Scientist: The target is an adhesin from Alteromonadales.

Target sequence: MYRKSIKIGLVAALASCFTVNAATQVVTVTASVDSSLTVIDTSGSWDAPIAMAVNSAGDGLQTKNINLNMVSNNYKDVLITLQSFPSLTDSVNGTSIPMTFKIADTALAQNTPVTIDKDALYNTTEGAITSAKDITLSIESASTTALASGQYRGSFTFDFSIAP

Starting binder: SERSYLWILASLNGPLGAPNAPEPGRGAPPTPAQEADLEEFFREFEEHRERFRAEQARLAAQQ

Here is the predicted structure of the unmutated complex.
């Protein structure tokens, strides 16, 4: 077996994600420290890099869905902005895979805020938030051509803010 | 308004990881240069995660 140490590191990161269960989920909060809004990844995916596999057809990546909860005392819409260019790059070979990120079913364009309706985010009683609802962030490849072999990576920044 | 930051990282193996790839051969394994680039990626991620966790701990102590 000549598999590399990178696989060992990736397996360890994926194993961390696999220890999460519904009754005692370990959630890594990624929200900024100055925010009255906290974004929680209930699947635990934020605590490790996400490994995406080629789909069975060989022409794209398997879609990865991440469930988010917004924790806030403000019953208001939330703006999400993708700030990074949506591409995975193999910097050694100089190849790239274009990516599509979606919140619910709405695609995110770089630096273009998308409004998430507060009623998709919160359960309320008499105007006060009682609990969060799940909302899905989807990670998809945008290419329809066969993927070139390579080692692709990317890091992506999403800004969440409470709407005025 | 308030800002929050999320970091999503993705690492892809080429077609050699596909369970039903049409070609029975496997794709090429990572080259040493690709391995070094991926090690740098994981190092960068771990540094970011450490900073984030430290800041969250600091904020929790303020409560």
């Amino acid at each position: 077996m000549y598999r590399k140490s990178i696989k060992i590191g990736l397996v360890a990161a994926l194993a961390s994600c696999f220890t999460v269960n519904a009754a005692t989920q370990v959630v890594t909060v990624t929200a900024s420290v100055d925010s009255s809004l906290t974004v929680i990844d209930t699947s635990g995916s934020w605590d490790a890099p996400i490994a995406m596999a080629v789909n069975s057809a060989g022409d794209g990546l398997q879609t990865k869905n991440i469930n988010l909860n917004m924790v806030s005392n403000n019953y208001k819409d939330v703006l999400i902005t993708l700030q990074s260019f949506p591409s995975l790059t193999d910097s050694v070979n100089g190849t790239s895979i274009p990516m599509t990120f979606k919140i619910a079913d709405t695609a995110l364009a770089q630096n273009t805020p998308v409004t998430i309706d507060k009623d998709a985010l919160y359960n309320t009683t008499e105007g006060a938030i009682t609990s969060a609802k799940d909302i899905t962030l989807s990670i998809e490849s945008a290419s329809t051509t066969a993927l070139a072999s390579g080692q692709y990576r990317g890091s992506f920044t999403f800004d969440f803010s409470i709407a005025p | 308004s308030e800002r929050s930051y999320l970091w999503i990282l993705a690492s892809l193996n080429g077609p050699l990881g596909a369970p039903n790839a049409p070609e029975p051969g496997r794709g090429a394994p990572p080259t040493p240069a690709q391995e070094a680039d991926l090690e740098e990626f994981f190092r960068e991620f771990e540094e970011h995660r450490e900073r984030f966790r430290a800041e969250q701990a600091r904020l929790a102590a303020q409560q």

All structures and substitution effects here are inferred from computed predictions, not measured.

The first round changes binder isoleucine 8, a strand residue resting against target Ile50 and Ile139, to lysine. Is that an improvement?

Colleague: No, a large regression is predicted, with no reliable placement of the binder. A charged side chain probably suits those oily neighbours poorly. The starting design remains the incumbent.

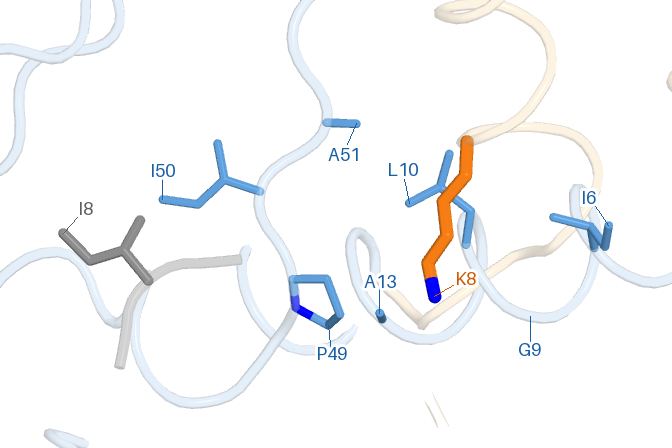
Isoleucine 8 to lysine, overlaid on the earlier pose near target Pro49, Ile50 and Ala51, with the old side chain gray, the new one orange and target residues blue. Only one of the repeated predictions is pictured each time, with dashes for its possible hydrogen bonds; the text counts only contacts that most of the models share.

Scientist: Next door, binder Trp7 touches target Ser155. Does tryptophan 7 to glutamine improve on the incumbent?

Colleague: No, predicted binding declines, and the pose becomes uncertain. The broad ring may provide packing that glutamine cannot.

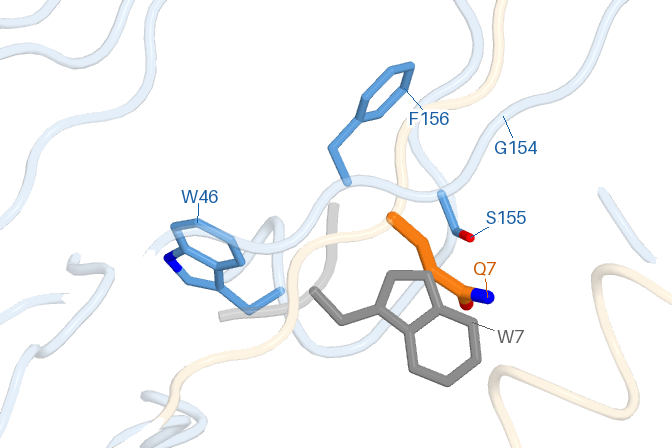
Tryptophan 7 to glutamine, overlaid on the earlier pose near target Trp46 and Ser155.

Scientist: Binder Ala10, also on the strand, meets target Met52. How does alanine 10 to arginine affect recognition?

Colleague: Recognition is expected to suffer. No dependable pose emerges, but a long, charged residue may be hard to fit where a methyl group sat.

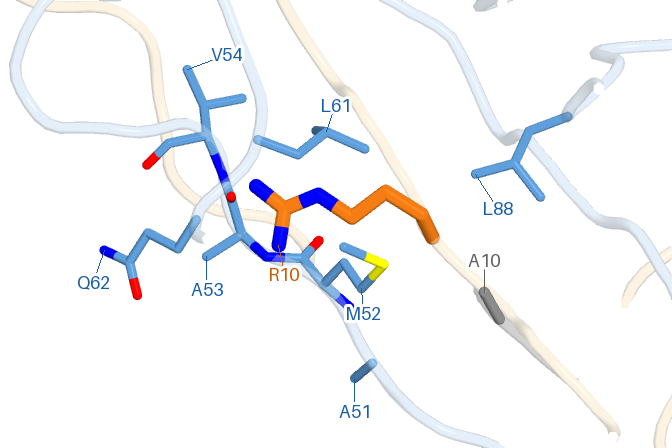
Alanine 10 to arginine, overlaid on the earlier pose near target Met52 and Leu61.

Scientist: Back beside target Ser155, would binding suffer if binder tryptophan 7 became lysine?

Colleague: Yes, modelled binding suffers, again without a settled pose. Both flexible, polar replacements lose ground, suggesting that the ring helps pack or stabilise the strand.

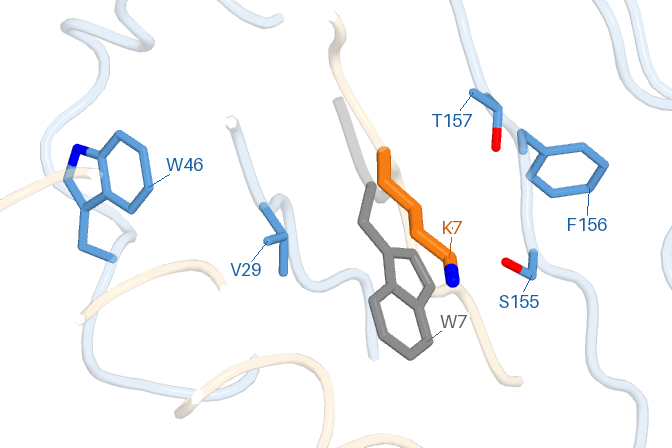
Tryptophan 7 to lysine, with target Trp46, Ser155 and Thr157.

Scientist: This round combines arginine 3 to valine on the binder's strand with glutamate 35 to histidine, leucine 38 to arginine and glutamate 55 to arginine on its helix. Arg3, Leu38 and Glu55 touch target Asp159, Gln151 and Val33 respectively, while Glu35 has no regular partner. Is this an improvement?

Colleague: No, predicted binding is about the same, so the incumbent stays. The pose shifts, Val3 and Arg38 only graze the target, and His35 and Arg55 make no lasting contact. The weakened contacts may matter little here, or the effects may cancel.

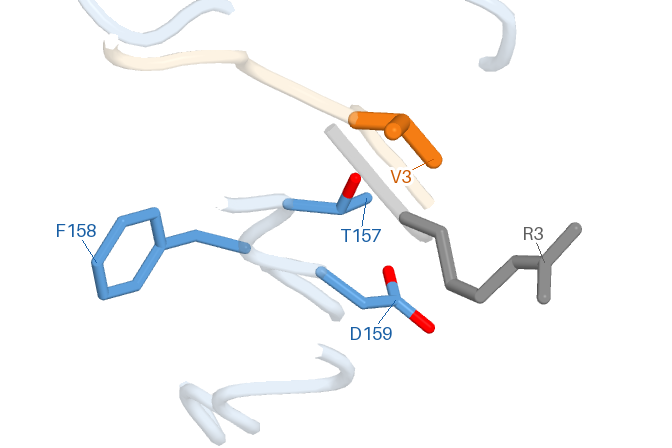
Arginine 3 to valine near target Thr157, Phe158 and Asp159, with the old binder overlaid on the new pose.

Scientist: Binder Tyr5 lies on the strand against target Thr157. Does tyrosine 5 to threonine bind better than the incumbent?

Colleague: Yes, predicted binding improves, and this becomes the incumbent. Thr5 hydrogen-bonds to target Thr157, touches Ser155 and makes a backbone hydrogen bond to Trp46, though binder Phe45 loses contact with target Asp47. Threonine favors strands, and its short, hydroxyl-bearing side chain probably matches these small polar neighbours.

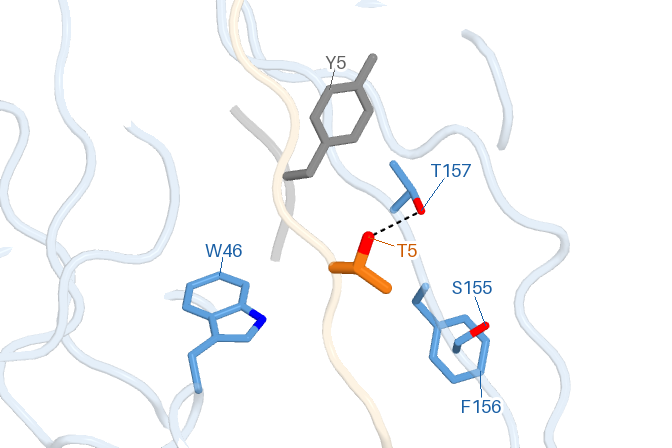
Tyrosine 5 to threonine near target Trp46, Ser155 and Thr157, with the old binder overlaid on the new pose.

Scientist: On the helix, binder Gln34 hydrogen-bonds to target Asp90 and touches Val92 and Gln151. What does glutamine 34 to histidine do to recognition?

Colleague: It looks essentially the same in the prediction. Histidine keeps the same contacts, plausibly because it too can donate a hydrogen bond. Gln34 stays.

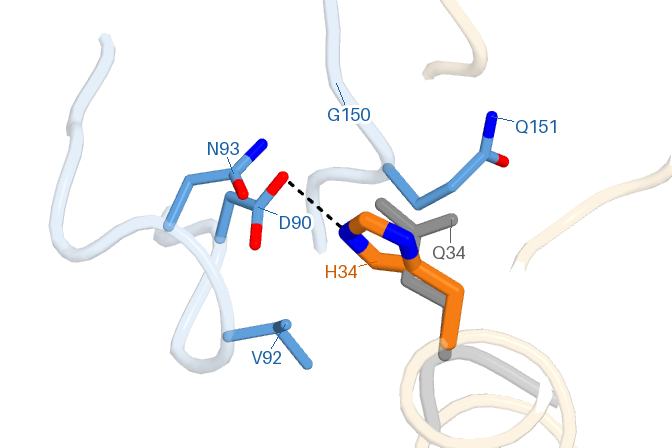
Glutamine 34 to histidine, with target Asp90, Val92 and Gln151.

Scientist: Binder Ile8 now nestles among target Ile50, Met52, Leu88, Phe101, Ile139 and Phe156. On the helix, Arg49 and Gln56 bond to the target backbone at Asp47 and Ser32 respectively, and Leu59 brushes target Ser32 and Val33. Would binding suffer with isoleucine 8 to threonine, arginine 49 to asparagine, glutamine 56 to methionine and leucine 59 to lysine?

Colleague: Yes, it is predicted to suffer badly, leaving no trustworthy pose. A smaller, polar residue in that hydrophobic pocket is a likely cause, though the four effects cannot be separated.

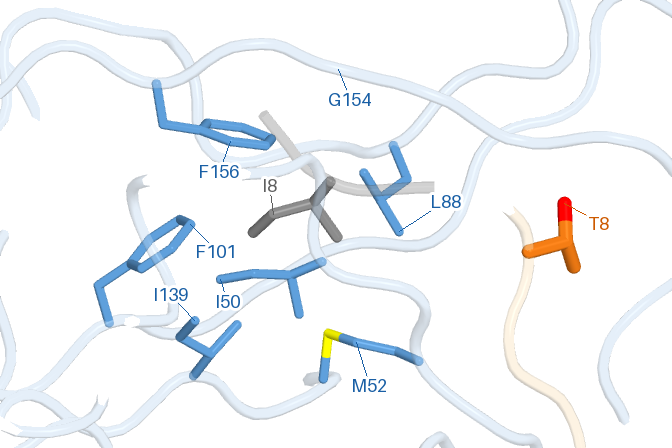
Isoleucine 8 to threonine, overlaid on the earlier pose among target Ile50, Leu88, Phe101 and Phe156.

Scientist: Along the binder's strand, Glu2 touches target Val33; Leu6 meets target Trp46, Ile66, Ile139 and Phe158; Leu9 meets target Ala51; and Ser11 hydrogen-bonds to target Gln151. Are glutamate 2 to isoleucine, leucine 6 to phenylalanine, leucine 9 to valine and serine 11 to valine together an improvement?

Colleague: No, a predicted regression. The backbone bonds at positions 2, 6 and 9 survive. Ile2 meets target Ala31, Ser32 and Leu37, Phe6 trades target Ile139 for Ile50 and Leu137, Val9 keeps its partner, and Val11 touches target Gln151 without the hydrogen bond. That lost bond or crowding at position 6 might be responsible, but neither is isolated.

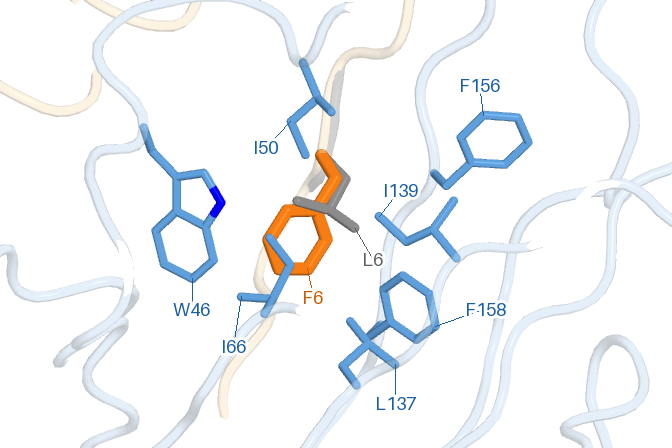
Leucine 6 to phenylalanine, with target Trp46, Ile66, Leu137 and Phe158.

Scientist: On the helix, binder Asp37 hydrogen-bonds to target Ser91 and forms a salt bridge with Arg153. Does aspartate 37 to glutamine improve on the incumbent?

Colleague: No, computed binding is on a par, so Asp37 stays. Gln37 hydrogen-bonds to target Asp90 and the backbones of Ser91, Val92 and Gln151, but the salt bridges from binder positions 37 and 44 to target Arg153 disappear. Gains and losses may balance.

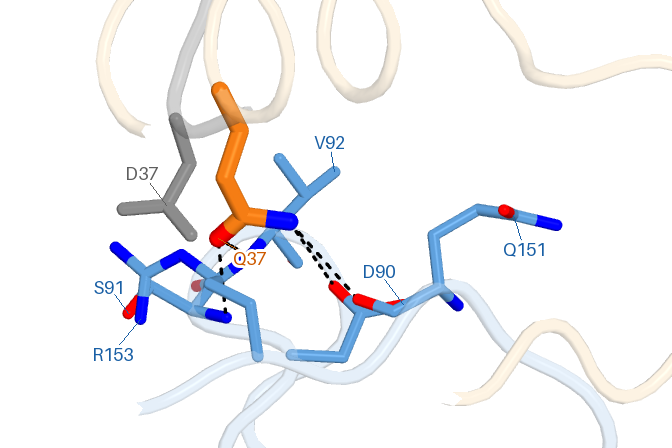
Aspartate 37 to glutamine, with target Asp90, Ser91 and Arg153.

Scientist: Binder Leu9 touches target Ala51 and pairs its backbone with Ile50 and Met52. How does leucine 9 to tyrosine affect recognition?

Colleague: Predicted recognition improves, making this the incumbent. Tyr9 keeps those contacts and adds packing against target Pro49, Ile50 and Arg153, while binder Phe45 regains target Asp47. The flat ring probably covers this surface more fully than leucine.

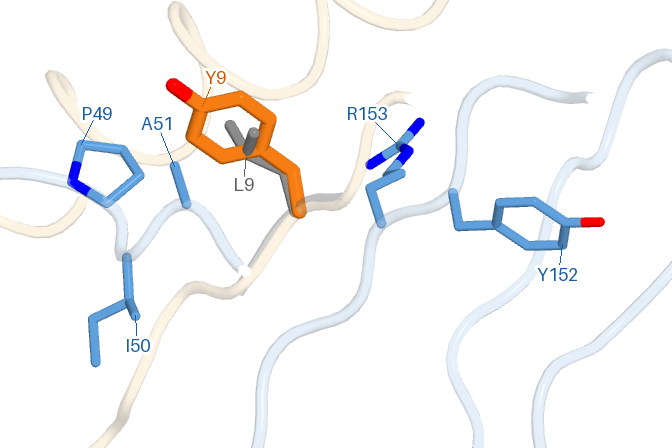
Leucine 9 to tyrosine, with target Pro49, Ala51 and Arg153.

Scientist: Next come glutamate 2 to phenylalanine and serine 4 to alanine on the binder's strand, leucine 16 to proline in its loop, and leucine 59 to arginine on its helix. Glu2 and Ser4 pair with the target backbone at Phe160 and Phe158, and Ser4 touches target Trp46. Neither leucine has a consistent contact. Would binding suffer?

Colleague: No, it is actually predicted to improve, and all four enter the incumbent. Phe2 keeps the backbone bond and settles against target Leu37, Thr38, Val39 and Phe160. Ala4 retains serine's contacts, Pro16 has no steady partner, and Arg59 bonds to the backbone of target Leu37. Covering a largely hydrophobic patch with a ring plausibly helps, but this round alone cannot assign credit.

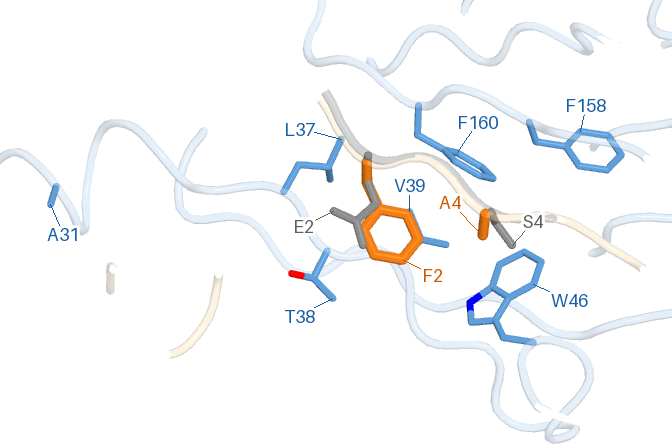
Glutamate 2 to phenylalanine and serine 4 to alanine, with target Leu37, Val39, Trp46 and Phe160.

Scientist: Binder Arg3 now contacts target Gln83 and Thr157 and forms a salt bridge with Asp159. On the helix, Asp37 holds target Ser91 and Arg153, Glu40 skims that arginine, and Phe42 touches target Pro49. Are arginine 3 to methionine, aspartate 37 to serine, glutamate 40 to alanine and phenylalanine 42 to isoleucine an improvement?

Colleague: No, the prediction is a large regression. Met3 merely touches target Asp159, and Ser37 offers target Arg153 only a hydrogen bond. Ile42 keeps its partner, Ala40 has none, and binder Glu44 also loses its salt bridge. Removing several charge pairs together, with little compensation, may explain the drop.

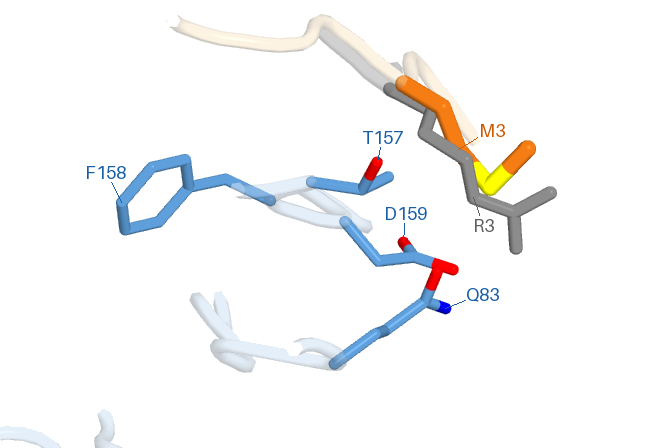
Arginine 3 to methionine, with target Gln83, Thr157 and Asp159.

Scientist: Binder Phe2 covers target Leu37, Thr38, Val39 and Phe160. Does phenylalanine 2 to valine improve on the incumbent?

Colleague: No, modelled binding declines. Val2 keeps the backbone bond, but its packing is limited to target Thr30 and Leu37. This lone substitution suggests that the ring's size and shape matter beyond simply being hydrophobic.

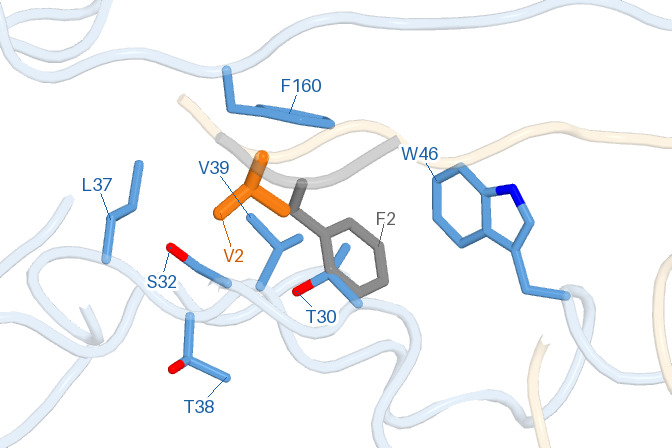
Phenylalanine 2 to valine, with target Thr30, Leu37, Val39 and Phe160.

Scientist: Binder Ile8 still fills the pocket that includes target Leu88, Phe101, Ile139 and Phe156. What does isoleucine 8 to arginine do to recognition?

Colleague: Recognition suffers in the prediction. Arg8 keeps its backbone bond to target Gly154 and touches Ile50 and Met52, but loses the four residues you name. The pocket probably cannot accommodate its charge.

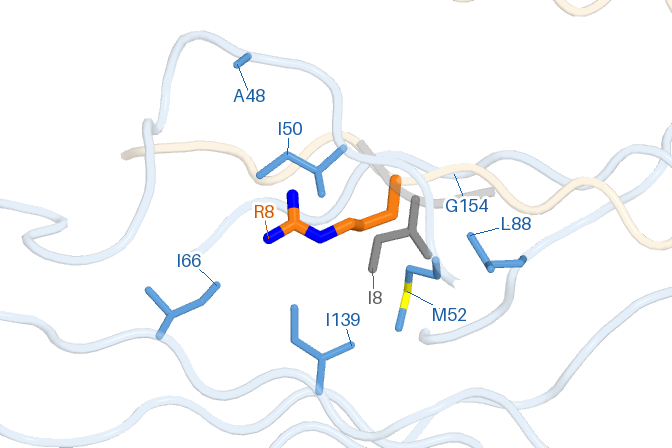
Isoleucine 8 to arginine, with target Ile50, Met52 and Gly154.

Scientist: Take binder phenylalanine 2 to lysine, asparagine 13 to methionine, glutamate 40 to methionine and arginine 49 to histidine. Phe2 covers the patch around target Val39, Asn13 in the loop grazes target Ser149 and Gln151, Glu40 brushes target Arg153, and Arg49 holds target Asp47. Would binding suffer?

Colleague: Yes, it is expected to suffer. Lys2 leaves the patch for target Ser32 and Val33, the methionines make little or no contact, and His49 touches target Asp47 without a hydrogen bond. Losing the phenylalanine ring is a plausible cause, given the valine result, though the others may contribute.

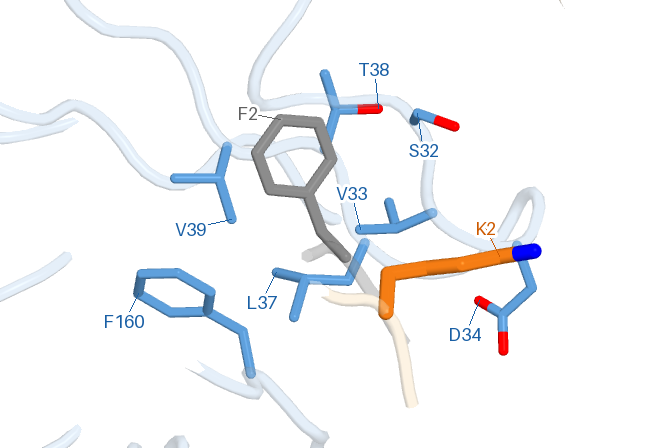
Phenylalanine 2 to lysine, with target Ser32, Val33, Val39 and Phe160.

Scientist: Binder Arg49 rests against target Asp47 and bonds to its backbone. Is arginine 49 to histidine alone an improvement?

Colleague: No, predicted binding is neither better nor worse, and the incumbent stays. His49 still touches target Asp47 and bonds to the backbone of Trp46 instead, while binder Arg53 loses its salt bridge to target Asp47. This tolerance suggests that the previous round's decline arises mainly from its other substitutions.

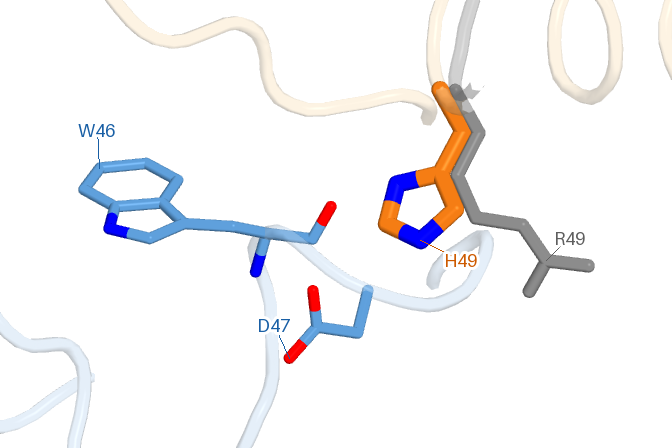
Arginine 49 to histidine, with target Trp46 and Asp47.

Scientist: Which design ranks best overall?

Colleague: The one from round twelve, which is predicted to bind far better than the start, with a confidently modelled interface. It carries tyrosine 5 to threonine, leucine 9 to tyrosine, glutamate 2 to phenylalanine, serine 4 to alanine, leucine 16 to proline and leucine 59 to arginine.

Final binder: SFRATLWIYASLNGPPGAPNAPEPGRGAPPTPAQEADLEEFFREFEEHRERFRAEQARRAAQQ

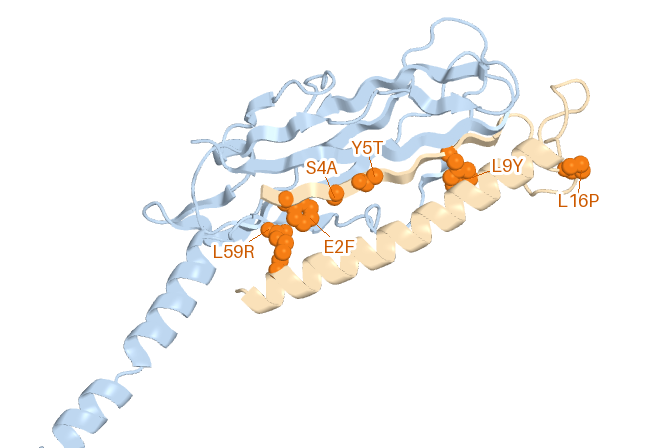
The whole final complex, with the target pale blue, the binder pale orange and side chains that differ from the start as orange spheres.

Scientist: So what does this target want from a binder?

Colleague: The predictions favor a strand that pairs its backbone with target residues 150 to 160 on one side and Ile50 and Met52 on the other. Along that binder strand, they favor a large aromatic at position 2, a small hydrogen-bonding residue such as threonine at 5, aromatic rings at 7 and 9, and hydrophobic isoleucine at 8. Leu6 also sits among hydrophobic target residues, though it is never changed alone.

Around this core, the favored design pairs binder Arg3 with target Asp159, and binder Asp37 and Glu44 with target Arg153. Helix positions 34, 37 and 49 each tolerate a replacement that still makes hydrogen bonds. The predictions argue against charge at position 8, flexible polar residues at 7, arginine at 10, a smaller side chain at 2 and, less certainly, removing several salt bridges at once.